# Nanobody designs against an acylphosphatase

The target was the acylphosphatase of Aminobacterium colombiense.

Target sequence: MKKQVRVLITGHVQGIGFRTSVRRAARRLHVTGWVKNNIDGSVEALFQGELTDVNSLLEWCEKGPFLSCVENVESIWQPLLKEFEDFSIHFE

Starting nanobody, numbered sequentially along the chain: QVQLVESGGGLVQPGGRLRLSCAASGFTGPIQLVQWYRQSPGTERELVAAIESSRGETDYGDSVKGRFTISRDNAKTTVYLEMNSLKPEDTATYYCSAIRKYTEYWGRGTQVTVSS

Everything said here about structure and binding comes from computational prediction, not from measurement.

## CDR3 and CDR1 opposite the target's W77, K3 and P79

The first design changed I to V at position 99, in CDR3, and was expected to be a much weaker binder than the starting nanobody, which served as the template. I99 had rested against the target's W77, and with valine the complex could no longer be modelled reliably. Valine is just one carbon shorter, which suggested that this hydrophobic contact had little reach to spare.

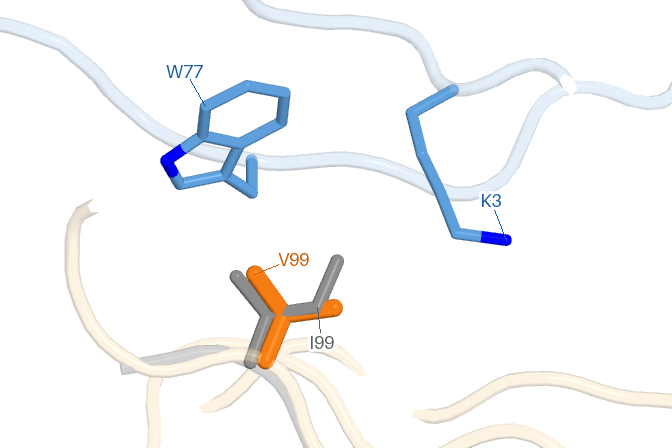
I to V at position 99 near the target's K3 and W77, with the old side chain gray, the new one orange and target residues blue. The close-ups each come from a single predicted structure, whose polar contacts are dashed; the description keeps to bonds found in a majority of the models.

Two CDR3 edits came next, I to F at position 99 and E to L at position 104, and together they were expected to make a far weaker binder. No dependable arrangement of the two proteins emerged. In the template, E104 lay along the target's K3 and formed a salt bridge with it, which leucine cannot do. The loss could not be assigned to either edit from this design alone.

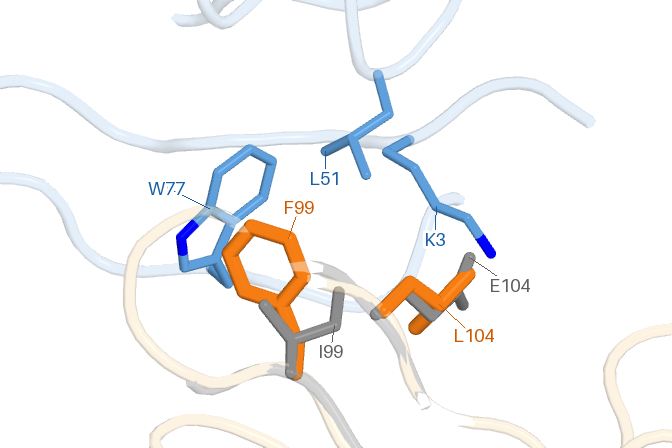
I to F at position 99 and E to L at position 104, laid onto the template's pose, with the target's K3, L51 and W77.

On its own, E to M at position 104 gave an expected binder much weaker than the template, again with uncertain placement. Methionine could in principle lie along the hydrocarbon part of K3, but it offers nothing to the lysine's charged tip. The salt bridge therefore looked like the important part of that contact.

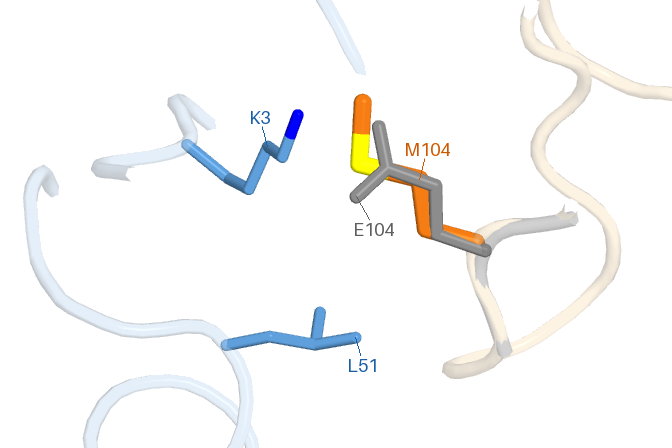
E to M at position 104, laid onto the template's pose, with the target's K3 and L51.

With Q to W at position 35, in CDR1, the expectation was a far weaker binder. Q35 had only grazed the target's P79, and the tryptophan version found no convincing fit. A light contact need not mean an empty cavity, and the indole may have been too bulky for the space.

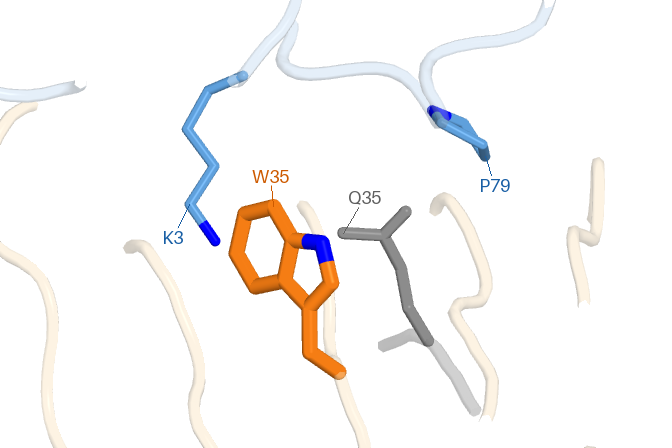
Q to W at position 35, with the target's K3 and P79.

## CDR3 against the target's helix

Changing Y to H at position 102, in CDR3, left the design expected to bind about as well as the template. Y102 had leaned on N55 and L58 in the target's helix while making a backbone hydrogen bond to N55. Histidine kept that bond and the packing with N55, and added a hydrogen bond to the same residue. It no longer reached L58, however, and the binder's Q32 lost its packing with W77. The gain and losses apparently cancelled, and the edit was not kept.

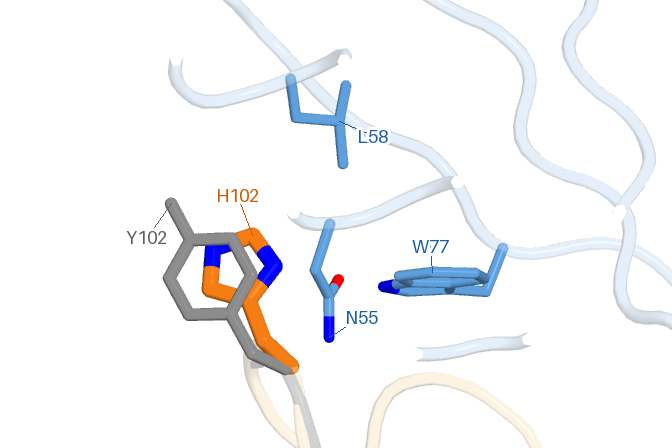
Y to H at position 102, with the target's N55, L58 and W77.

A design combining K to R at position 101 with Y to F at position 102 was expected to be neither a stronger nor a weaker binder. R101 preserved the lysine's backbone hydrogen bond to the target's W77, consistent with a contact that depends little on the side chain. F102 retained the interactions with N55 but gave up L58. The pair was tolerated, but the template stayed as it was.

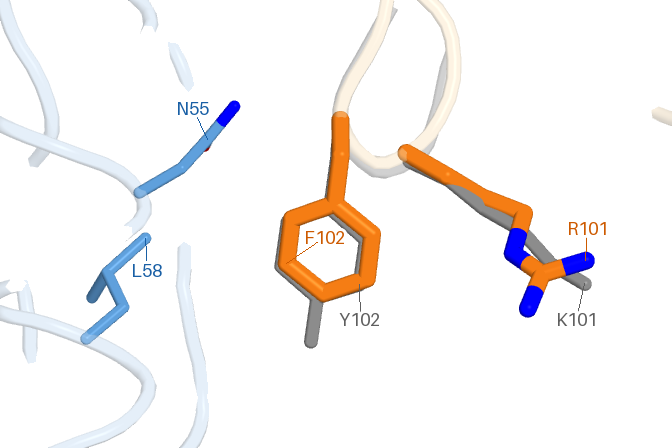
K to R at position 101 and Y to F at position 102, with the target's N55 and L58.

## The surface around the target's W77, L51 and K3

The next design paired L to I at position 33, in CDR1, with I to F at position 99, and was expected to be a stronger binder. Where I99 had touched only W77, the phenylalanine ring also reached the target's L51 and K3. Those residues offer an indole, a branched hydrocarbon and the aliphatic stem of a lysine, all natural neighbours for an aromatic ring. I33 held on to W77 and Q78 but lost the leucine's contact with P79, and the binder's Q32 stopped packing against W77.

The wider reach of F99 was a plausible explanation, though the two edits were not separated. Both were carried forward in the new template, in which Y102 also made a hydrogen bond to the target's E62.

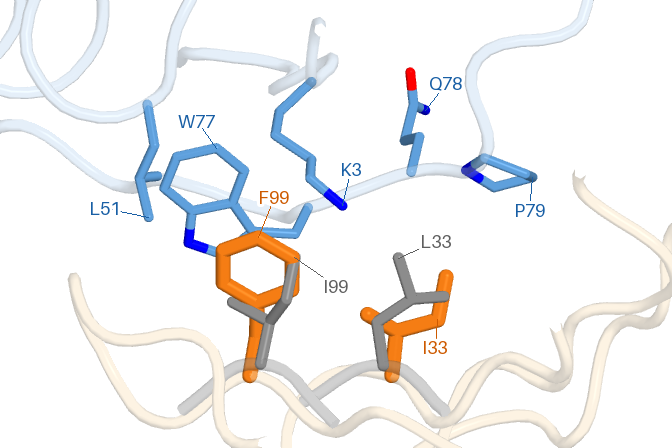
L to I at position 33 and I to F at position 99, with the target's K3, L51, W77, Q78 and P79.

A far weaker binder was expected from F to G at position 99 together with E to M at position 104. The complex lost any well-defined geometry. Glycine removed the whole side chain that had lain against K3, L51 and W77, while methionine removed the charge paired with K3. Either might have been enough, as the methionine edit had been in the starting nanobody.

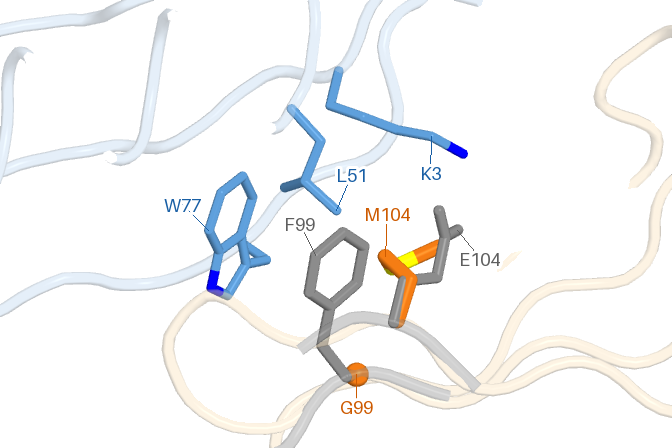
F to G at position 99 and E to M at position 104, laid onto the template's pose, with the target's K3, L51 and W77.

The single edit F to L at position 99 was also expected to yield a much weaker binder. Leucine still touched W77 but fell short of K3 and L51, and the return of packing between the binder's Q32 and W77 did not compensate. This isolated the value of phenylalanine in this template and implied that its size and flat shape mattered as well as its hydrophobicity.

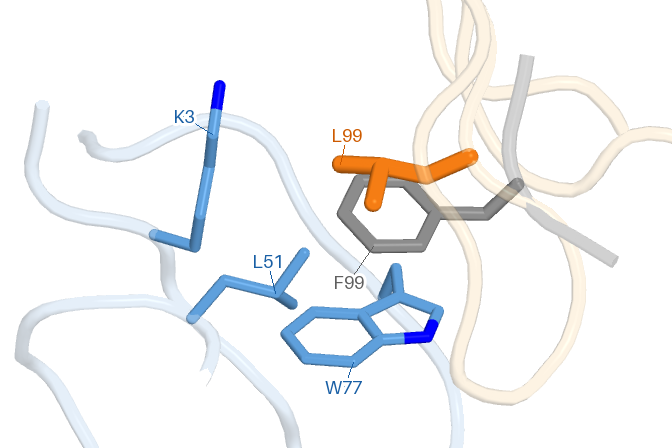
F to L at position 99, with the target's K3, L51 and W77.

After E to Q at position 104, the design was expected to be a far weaker binder, and its position on the target was unresolved. Glutamine has nearly the shape of glutamate and can still form hydrogen bonds, but it is neutral. That made this the clearest evidence that the target's K3 needed a negative charge opposite it.

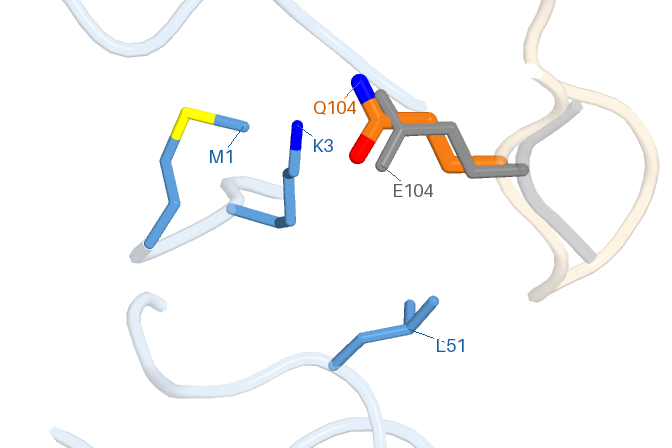
E to Q at position 104, laid onto the template's pose, with the target's M1, K3 and L51.

## Positions 33, 99 and 102, from the strand to the helix

Making I to V at position 33 and Y to A at position 102 produced what was expected to be a much weaker binder. No trustworthy model of the complex resulted. Valine shortened the side chain lying against the target's W77 and Q78, and alanine removed the ring that had met N55 and L58, along with the hydroxyl available to E62. Both edits took away material, and their shares of the loss were unknown.

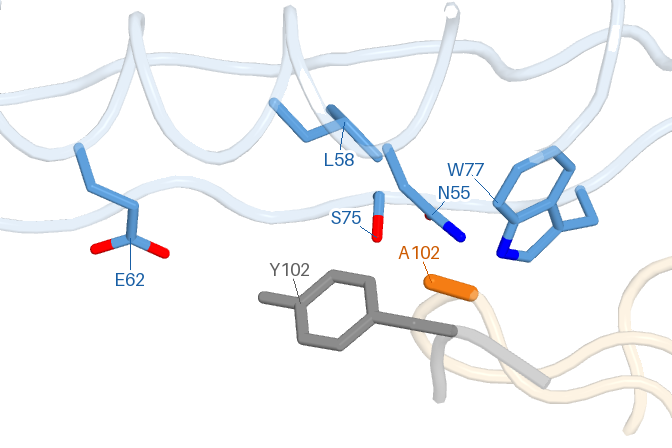
Y to A at position 102, with the target's N55, L58, E62, S75 and W77.

Y to L at position 102, by itself, led to the expectation of a far weaker binder. The nanobody no longer settled into a reliable orientation. Leucine cannot replace the hydrogen bond to the target's E62, but that was probably not the whole reason, since phenylalanine had been tolerated in the earlier template. A short, branched side chain may fit this helix surface less well than a flat or extended one.

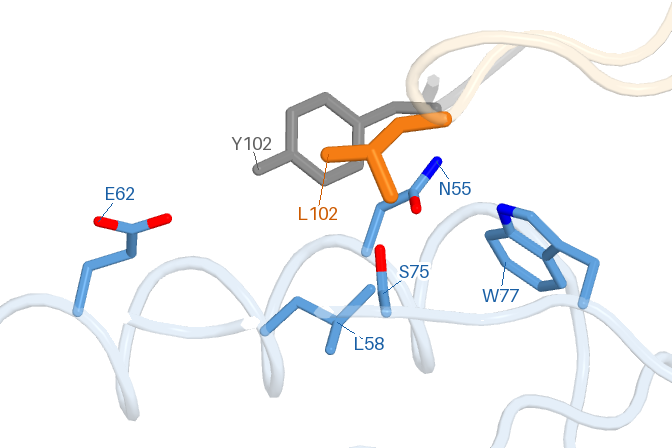
Y to L at position 102, laid onto the template's pose, with the target's N55, L58, E62, S75 and W77.

The design with F to Y at position 99 was expected to be a much weaker binder, although it added only a hydroxyl group. There was no credible complex from which to read new contacts. One inference was that the ring sat snugly among K3, L51 and W77, leaving the hydroxyl without room or a suitable partner.

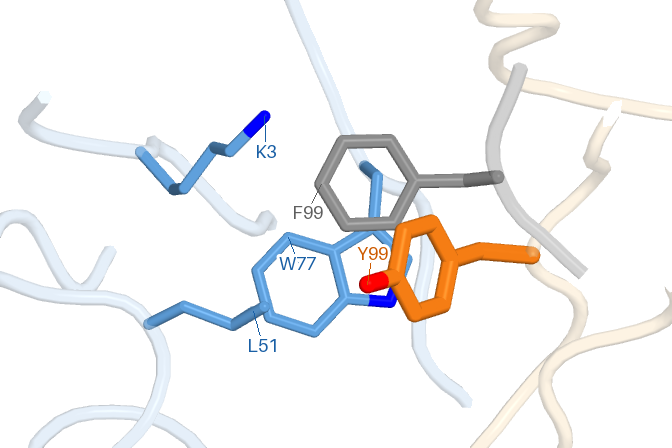
F to Y at position 99, with the target's K3, L51 and W77.

For F to D at position 99 with Y to H at position 102, the expected result was again a far weaker binder, with no clear binding mode. Aspartate might seem attractive near the target's K3, but it put a small, charged group where a ring had covered L51 and W77. Histidine had made little difference earlier, so suspicion fell on the aspartate, though the template had since changed and neither edit was isolated.

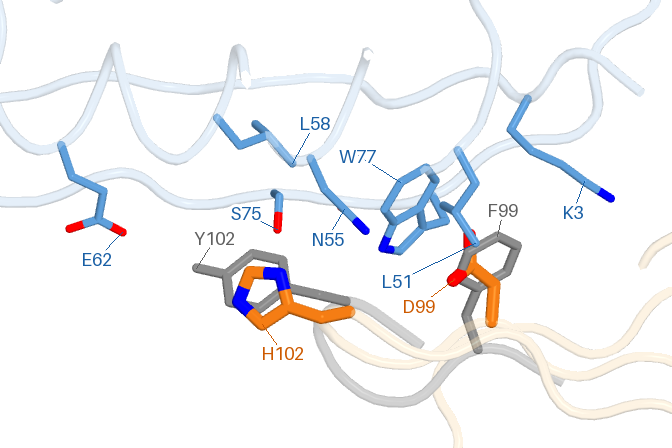
F to D at position 99 and Y to H at position 102, laid onto the template's pose, with the target's K3, L51, N55, L58, E62 and W77.

Y to R at position 102 gave a design expected to be a stronger binder. Arginine kept the backbone hydrogen bond to the target's N55 and the packing against N55 and L58, while replacing tyrosine's hydrogen bond to E62 with a salt bridge. Its long stem could evidently stand in for the ring, and its positive tip complemented the acidic residue further along the helix. This design became the template.

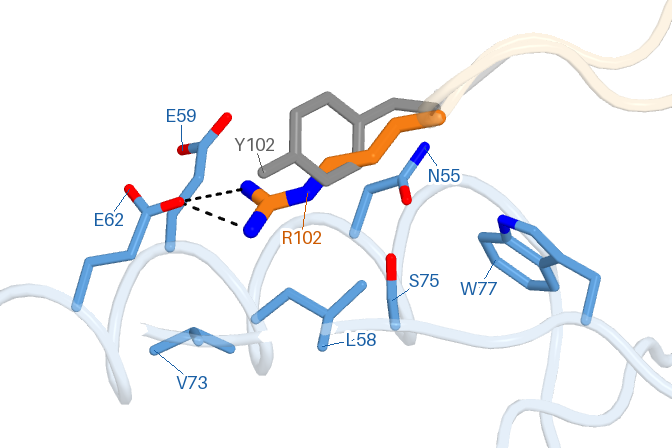
Y to R at position 102, with the target's N55, L58, E59, E62 and W77.

## The CDR loops along the target's S75 to L81

Combining Q to E at position 32, in CDR1, with R to Y at position 102 was expected to give a much weaker binder. The docking became uncertain. In the template, Q32 made hydrogen bonds to the backbone of the target's S75 and to W77. The reversion at position 102 gave up the salt bridge to E62, but merely restored the previous template, which had been modelled convincingly. That pointed to the glutamate, perhaps because it cannot donate a hydrogen bond as the glutamine amide can.

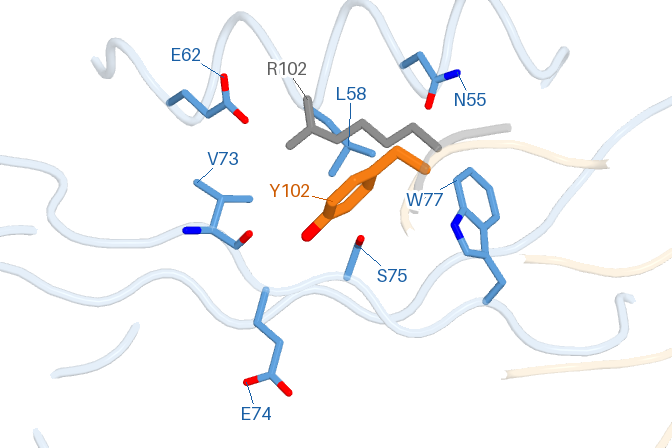
R to Y at position 102, laid onto the template's pose, with the target's N55, L58, E62, S75 and W77.

With F to M at position 99, the design was expected to be a weaker binder. Like leucine, methionine kept W77 but lost K3 and L51. A flexible chain apparently could not cover the same surface as the ring. The drop was smaller than with leucine, although the templates differed and the contacts did not explain the gap.

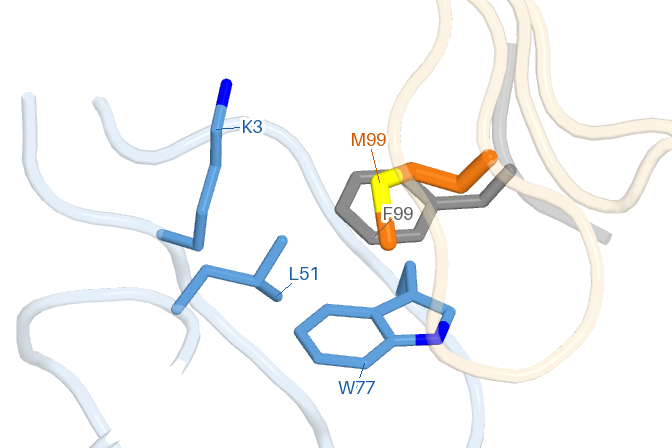
F to M at position 99, with the target's K3, L51 and W77.

D to L at position 59, in CDR2, made for a design expected to be a far weaker binder. Leucine touched the target's P79 and L81 just as aspartate had, and the binder's I33 even gained contact with P79. A hydrophobic residue would seem well suited to those neighbours, and the contacts did not account for the result.

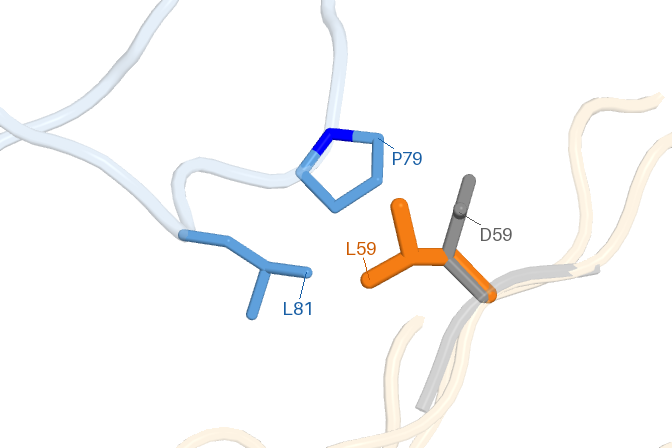
D to L at position 59, with the target's P79 and L81.

## What the target wants from a binder

The best design carried L to I at position 33, I to F at position 99 and Y to R at position 102. It was expected to be a far stronger binder than the starting nanobody, and its interface was predicted with confidence.

Its sequence was: QVQLVESGGGLVQPGGRLRLSCAASGFTGPIQIVQWYRQSPGTERELVAAIESSRGETDYGDSVKGRFTISRDNAKTTVYLEMNSLKPEDTATYYCSAFRKRTEYWGRGTQVTVSS

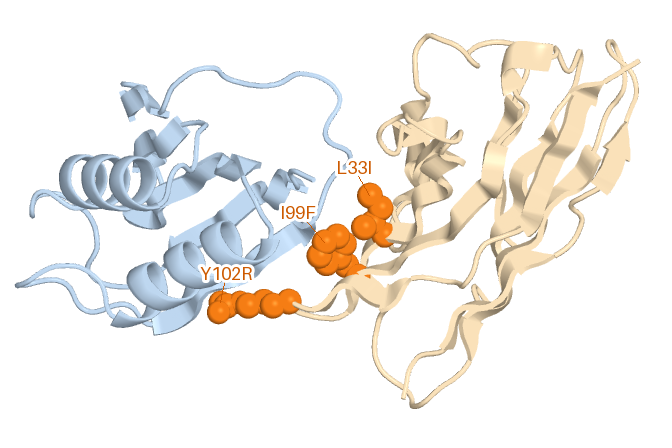
The whole final complex, with the target pale blue, the binder pale orange and the side chains that differ from the start as orange spheres.

The predictions favored a CDR3 with a hydrophobic centre and a matching charge on either side. Position 99 did best with phenylalanine, spanning the target's K3, L51 and W77. Position 104 needed a negative charge, supplied by glutamate, opposite K3. Position 102 preferred arginine, long enough to lie along N55 and L58 and pair with E62, although ring side chains were workable there.

Around that core, the binder's Q32, I33 and K101 gathered at the target's W77, with an amide preferred over an acid at position 32. The binder's L47, A50 and D59 covered the loop holding P79 and L81, while framework residues Y37 and W106 met the target's M1, and Y37 also hydrogen-bonded to K3. Of these loop and framework contacts, only D59 was varied.

The predictions argued against smaller, non-aromatic or polar replacements for F99, including tyrosine, and against neutral residues at position 104. They also disfavored leucine at positions 102 and 59 and tryptophan at position 35. Added hydrophobic bulk accompanied a predicted gain only at position 99, where the ring reached more of the target without sacrificing a charge pair.